Q: What surface does this 63-residue minibinder cover on its target, a CHAT domain-containing protein from the spotted fever group?

The target sequence is: MNNNSHNNPDNTMPLAVIITVHYDNNSAFNKNRGYFKANKQQLLNGYKVIEIDDIASPRDIENILKDIPPDKIVFFWLRGHGEAKSIRFSEQNYLLSQEVEEIFHWLPNKLQAKAILYLESCSTGSLENDFYNNIQFSFAKLTKP

The starting binder is: LRFRNIIVFEREEDEEEESEEDRENRFRMLELIAASFVDEEEDEEVYEEAFKELAKELGLDWQ

In silico complex, binder last:
Amino acid sequence: MNNNSHNNPDNTMPLAVIITVHYDNNSAFNKNRGYFKANKQQLLNGYKVIEIDDIASPRDIENILKDIPPDKIVFFWLRGHGEAKSIRFSEQNYLLSQEVEEIFHWLPNKLQAKAILYLESCSTGSLENDFYNNIQFSFAKLTKP
Amino acid sequence: LRFRNIIVFEREEDEEEESEEDRENRFRMLELIAASFVDEEEDEEVYEEAFKELAKELGLDWQ
Repeated sequence: MNNNSHNNPDNTMPLAVIITVHYDNNSAFNKNRGYFKANKQQLLNGYKVIEIDDIASPRDIENILKDIPPDKIVFFWLRGHGEAKSIRFSEQNYLLSQEVEEIFHWLPNKLQAKAILYLESCSTGSLENDFYNNIQFSFAKLTKP
Repeated sequence: LRFRNIIVFEREEDEEEESEEDRENRFRMLELIAASFVDEEEDEEVYEEAFKELAKELGLDWQ
């Protein structure tokens, strides 16, 4: 009797992908703080989780996730400092709203139906900023033909 | 028409196939999002209100 559960892969668990950009000069996303951090293990229980920290270029994400099969991701969470038309990944690299289709064309194929894309941006305390409409709209166009 | 950082992926051919398990998974994803809105480590009341607002905004049944 040597068949323990460690050889039984969790291929049926929903896949959550959590990406945190490199540029976070106020440590809003890379520090363990807030309700999410305090409850992280409980909140992520039941997911297979791919966490990718410190991503300096949006173009690197496709290669990191290249082996994910179609229809697997139920939750795609991108954490970065945002402006109306961009998300800053590093001092030199931004994801521009007009680049989203080019850089993330692969993403819809890997999403399950009803998957959630969450663009968590950290602004200087304002949530009424219409500037995110441009980048959010670009991602929404990917997910709706 | 408020600020939304949340996008639900919609594939037309997959409509009306949501199981109870899929619905539970969506609720759990909203828990993750709601938790990310709460700066205080133990503010359960703000967390619960954020979750309720998200569920309402996304049209999910909840009790």

A: A binder strand pairs with the target strand around Lys114 to Leu119, while a binder helix lies across target Leu43, Tyr47, Phe75, Trp77 and Tyr118. Every structure and binding outcome here is computed rather than measured. Each mutant is compared with its parent, the best design so far.

Q: What does Ile7Phe do in the binder strand?

A: The modelled interface improves, and this mutant becomes the parent. Phe7 keeps the backbone hydrogen bond to target Leu117 and the packing against Gln136, Phe139 and Ala140, and now also rests against Leu117, Leu119 and Thr143. The ring probably fills the space between target strand and helix more fully. Binder Glu10 adds a backbone hydrogen bond to target Thr143.

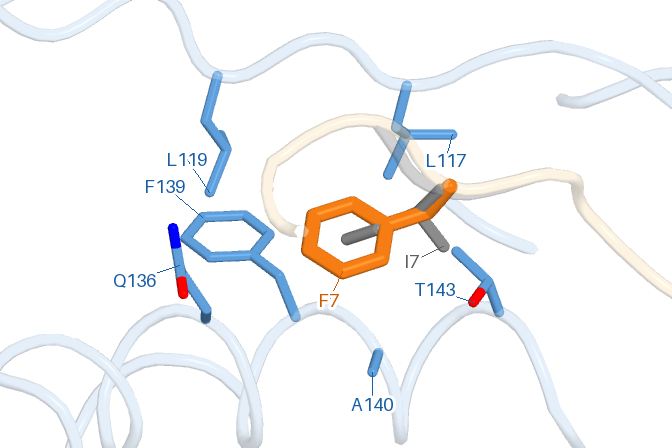
Ile7Phe, with the old side chain gray, the new one orange, and target residues including Leu117, Phe139 and Thr143 blue. Throughout, dashed lines are the polar contacts of just the one model drawn; a bond that most other predictions lack is treated as absent in the text.

Q: And Ser36Arg, in the helix?

A: It is predicted to weaken binding. Arginine trades serine's hydrogen bond to target Tyr118 for a salt bridge with Glu120, but sits near the positive charge of target Arg79. Binder Phe37 also loses contact with Tyr118. Repulsion and disturbed packing may outweigh the new bridge.

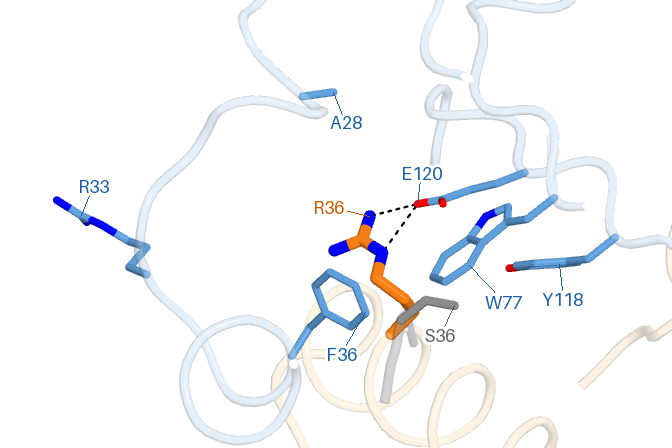
Ser36Arg beside target Trp77, Tyr118 and Glu120.

Q: What about Phe7Tyr, Phe9Glu and Tyr47Leu in the binder?

A: The predicted loss is large, and the binder cannot be placed reliably. In the parent, Phe9 nestles among target Pro108, Leu111 and Ala115. A charge there is plausibly costly, though the replacements cannot be judged separately.

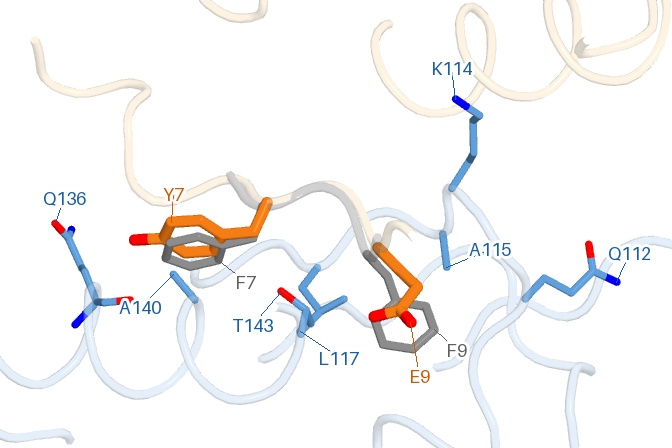
Phe9Glu and Phe7Tyr with target Ala115, Leu117 and Thr143.

Q: How do Arg4Tyr, Phe7His and Ile33Thr fare?

A: The modelled interface deteriorates. Tyr4 packs against target Gln136 and His7 hydrogen-bonds to it, but position 7 gives up packing with target Leu117, Leu119 and Phe139. Thr33 keeps target Phe75 and loses Tyr118. Smaller, more polar side chains seem to cover these hydrophobic patches less well.

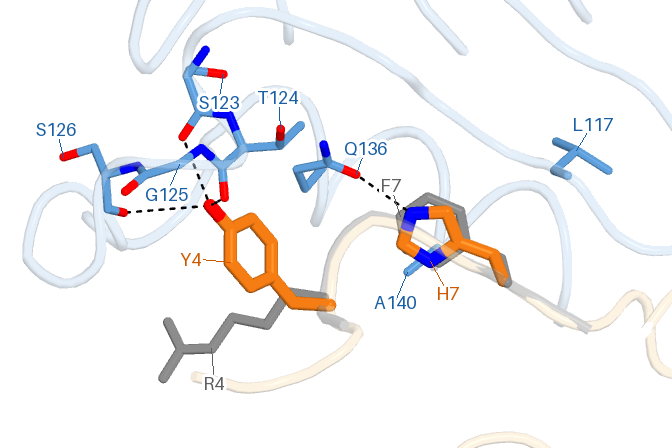
Phe7His and Arg4Tyr near target Leu117, Gln136 and Ala140.

Q: What happens with Arg11Val, in the loop after the strand?

A: Binding is predicted to weaken. Valine still touches target Ala113 but cannot make arginine's salt bridge to Asp71. Since this is a lone replacement, the charge pair looks useful.

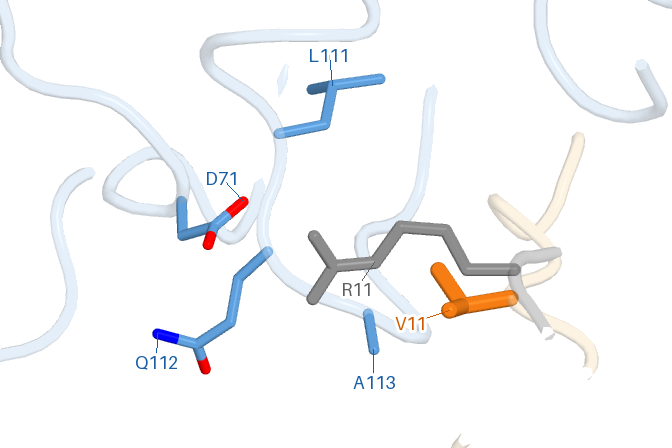
Arg11Val with target Asp71 and Ala113.

Q: And Phe9Trp with Val38Ser?

A: They bring a predicted loss. The larger ring reaches target Leu142 but leaves Gln112 and Pro145. In the loop after the helix, Ser38 loses valine's packing and backbone hydrogen bond with target Tyr35. Either replacement could be responsible.

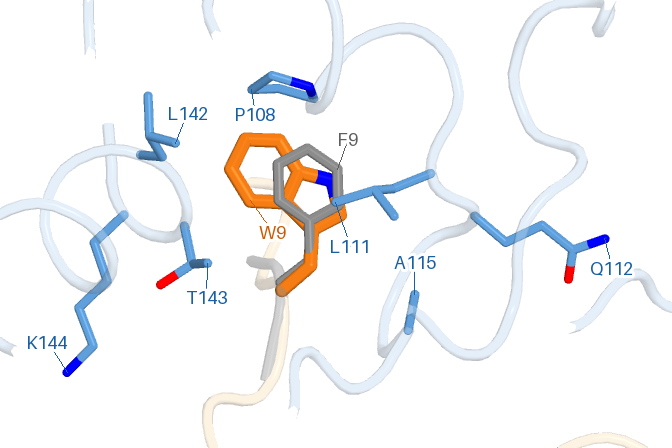
Phe9Trp among target Pro108, Leu111 and Leu142.

Q: What comes of Arg4Tyr with Met29Tyr?

A: This pair is predicted to weaken binding. Position 4 only grazes target Gln136 either way. Tyr29 retains methionine's contacts with target Tyr47, Val74 and Phe75 but loses Ile116, so a rigid ring may fit this helix face poorly.

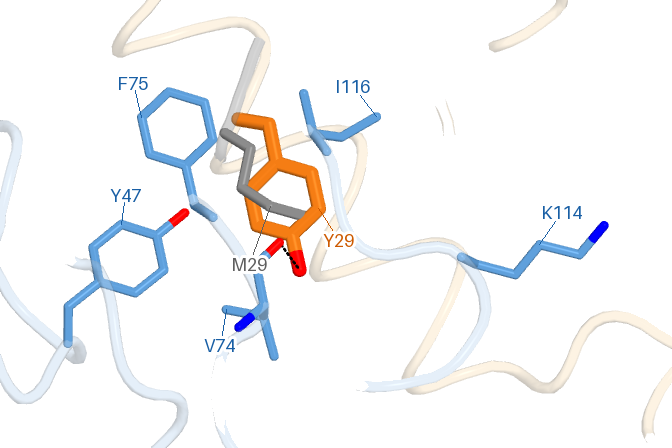
Met29Tyr beside target Tyr47, Phe75 and Ile116.

Q: How about Phe9Ser with Asn25Pro?

A: A large predicted loss follows, with no dependable bound arrangement. Serine removes the ring that lies against target Pro108 and Leu111. Proline may distort the binder helix where Asn25 meets target Pro14 and Tyr47. Both explanations are inferred from the parent's contacts.

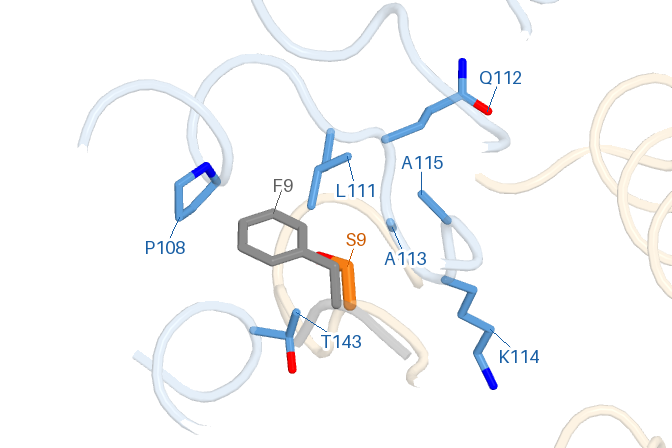
Phe9Ser with target Pro108, Leu111 and Ala115.

Q: What do Met29Ala and Leu32Ile do together?

A: They are predicted to strengthen binding, and both pass into the new parent. Ala29 gives up packing against target Tyr47 and Val74 but keeps Phe75 and Ile116, and its backbone hydrogen-bonds to Tyr47. Ile32 retains leucine's contacts and adds target Tyr47 and Trp77. A small residue one turn from a branched one may let the helix settle against these rings, though neither earns the credit alone.

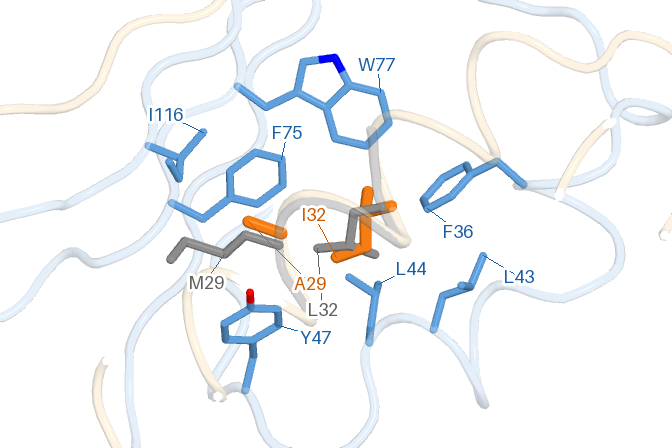
Leu32Ile and Met29Ala against target Tyr47, Phe75 and Trp77.

Q: And Arg28Met, Ala35Glu and Glu40Arg?

A: The modelled interface deteriorates sharply. Met28 adds contact with target Leu43, but Glu35 loses alanine's packing against target Tyr35 and Phe36, and Arg40 finds no lasting partner. The backbone hydrogen bonds from binder Asn25 and Ala29 to target Tyr47 also vanish, suggesting a shifted helix.

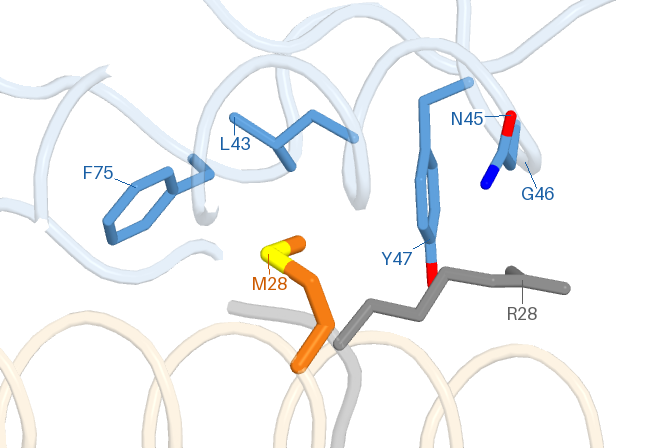
Arg28Met near target Leu43 and Tyr47.

Q: What about Arg4Tyr, Asn25Val and Glu40Trp?

A: Binding is predicted to weaken greatly, and the binder's position becomes too uncertain for contacts to explain why. In the parent, Arg4 touches target Glu128, Asn25 meets target Pro14, Tyr47 and Val74, and Glu40 only skims the surface.

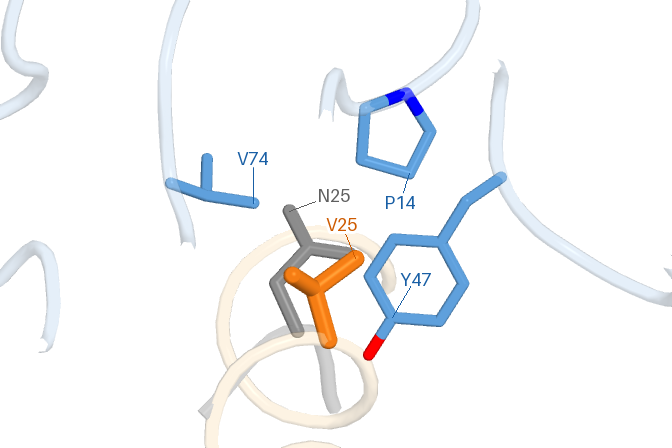
Asn25Val with target Pro14, Tyr47 and Val74.

Q: How does Arg4Asp with Ile32Leu compare?

A: It is a predicted loss. Asp4 lacks arginine's contact with target Glu128, and returning to leucine at 32 drops target Trp77. That fits a preference for isoleucine's shape, although the accompanying replacement prevents a clean test.

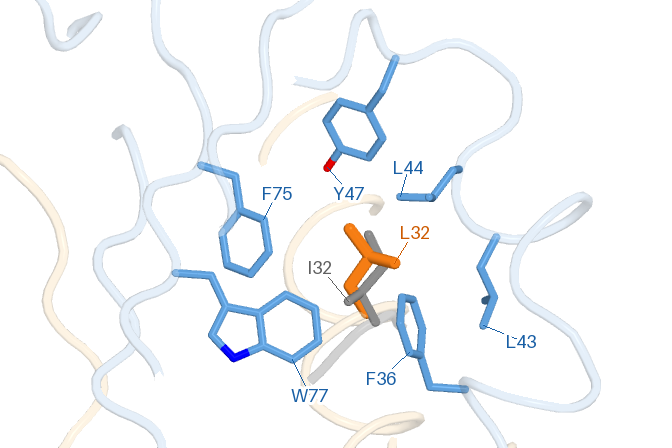
Ile32Leu among target Leu43, Phe75 and Trp77.

Q: What follows from Arg4Pro, Ile6Val and Asp43Ser?

A: A predicted gain, making this mutant the parent. Pro4 leaves target Glu128, Val6 rests on target Tyr118 as isoleucine does, and Ser43 loses even aspartate's faint contact with target Tyr35. The contacts do not explain the gain. Proline might stiffen the loop entering the strand, but that is conjecture.

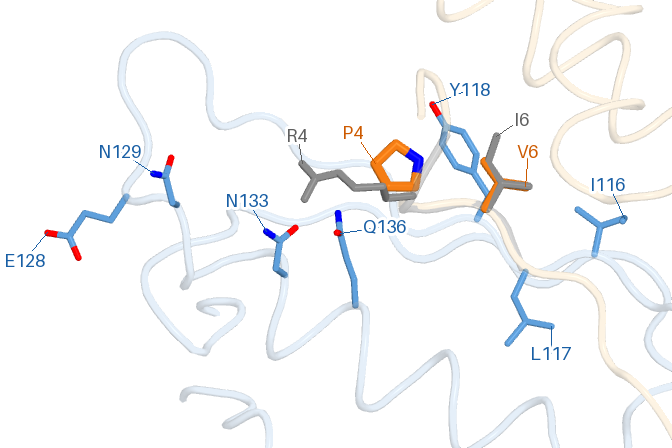
Ile6Val and Arg4Pro near target Tyr118, Glu128 and Gln136.

Q: And Asp22Glu, early in the helix?

A: The modelled interface is essentially unchanged, so the parent stays. Both acidic side chains merely brush target Gln112, and the extra length finds nothing new.

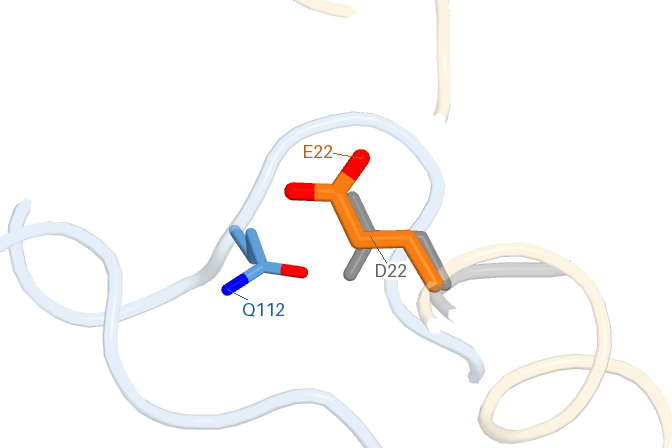
Asp22Glu beside target Gln112.

Q: What happens with Asn5Leu, Leu30Ala and Leu60Met?

A: The predicted loss is large. Leu5 keeps the backbone pairing with target Leu119 and reaches Tyr132 and Gln136, but cannot supply asparagine's side-chain hydrogen bond to the Leu119 backbone. Ala30 loses target Ile116, and Met60 makes no stable contact. The missing bond and thinner packing may both contribute.

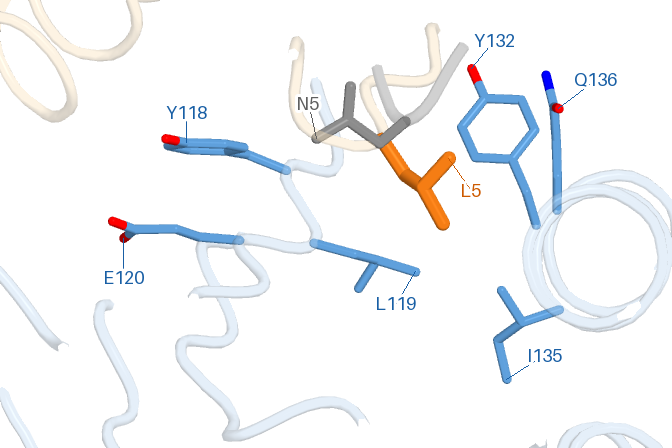
Asn5Leu with target Leu119, Tyr132 and Gln136.

Q: How do Arg26Trp, Phe37Trp and Leu60Ile fare?

A: The modelled interface deteriorates. Trp26 keeps arginine's packing and adds a hydrogen bond to the backbone of target Lys114. Trp37 exchanges packing against target Tyr118 for a hydrogen bond. Binder Leu30 loses target Ile116, and Ile60 has no consistent partner. The new bonds apparently fail to repay the lost hydrophobic contact.

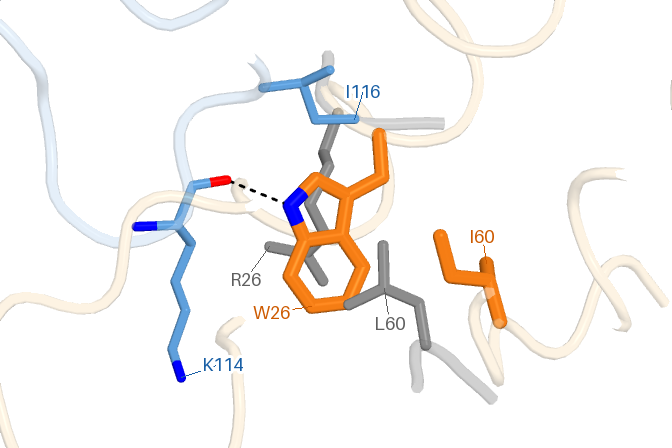
Arg26Trp and Leu60Ile with target Lys114 and Ile116.

Q: And Asn5Leu with Ala29Glu?

A: They are predicted to weaken binding. Leu5 again lacks the side-chain hydrogen bond to target Leu119. Glu29 hydrogen-bonds to target Tyr47 but loses Ile116 and puts a charge against Phe75, where shedding water is probably costly. Either could account for the result.

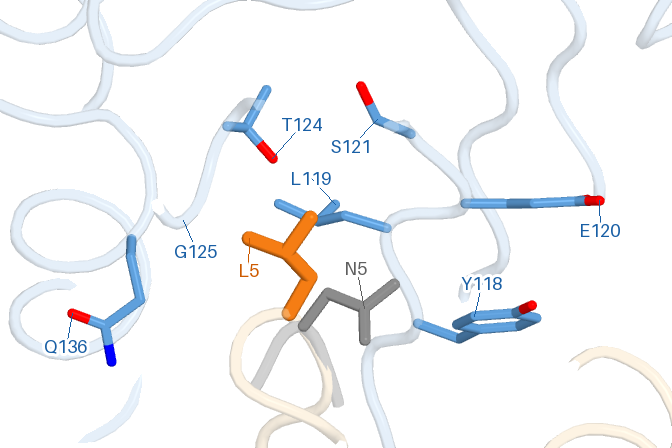
Asn5Leu near target Leu119, Ser121 and Gln136.

Q: Which design is best overall?

A: The one carrying Arg4Pro, Ile6Val, Ile7Phe, Met29Ala, Leu32Ile and Asp43Ser. It shows a large predicted gain over the start, and its interface is modelled with confidence.

Its sequence is: LRFPNVFVFEREEDEEEESEEDRENRFRALEIIAASFVDEEESEEVYEEAFKELAKELGLDWQ

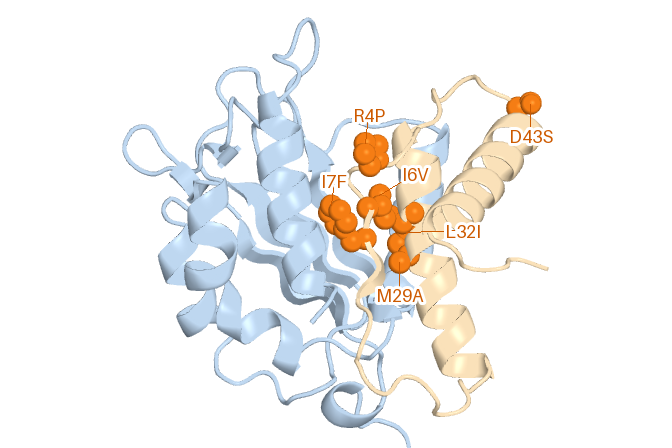
The final complex, with the target pale blue, the binder pale orange, and side chains that differ from the start as orange spheres.

Q: What does this target want from a binder?

A: The predictions favor a strand that pairs with the target backbone and presents phenylalanine at binder positions 7 and 9, the first toward target Leu117 and Phe139, the second toward Pro108 and Leu111. On either side, they favor binder Asn5 hydrogen-bonding to target Leu119 and binder Arg11 pairing with target Asp71. Of these, only Phe7 and Arg11 are supported by single replacements.

Along the binder helix, they favor small Ala29 with branched Ile32 against the target's aromatic rings, and hydrophobic residues at 30, 33 and 37 covering target Ile116, Phe75 and Tyr118. Binder Asn25 and the small residues at 35 and 36 look worth keeping.

They disfavor arginine at binder position 36 and, less certainly because the replacements come in groups, polar residues at 7, 9 or 33, bulk or charge at 29, and leucine at 5. A new hydrogen bond or salt bridge is no assurance of a predicted gain when hydrophobic packing is lost along with it.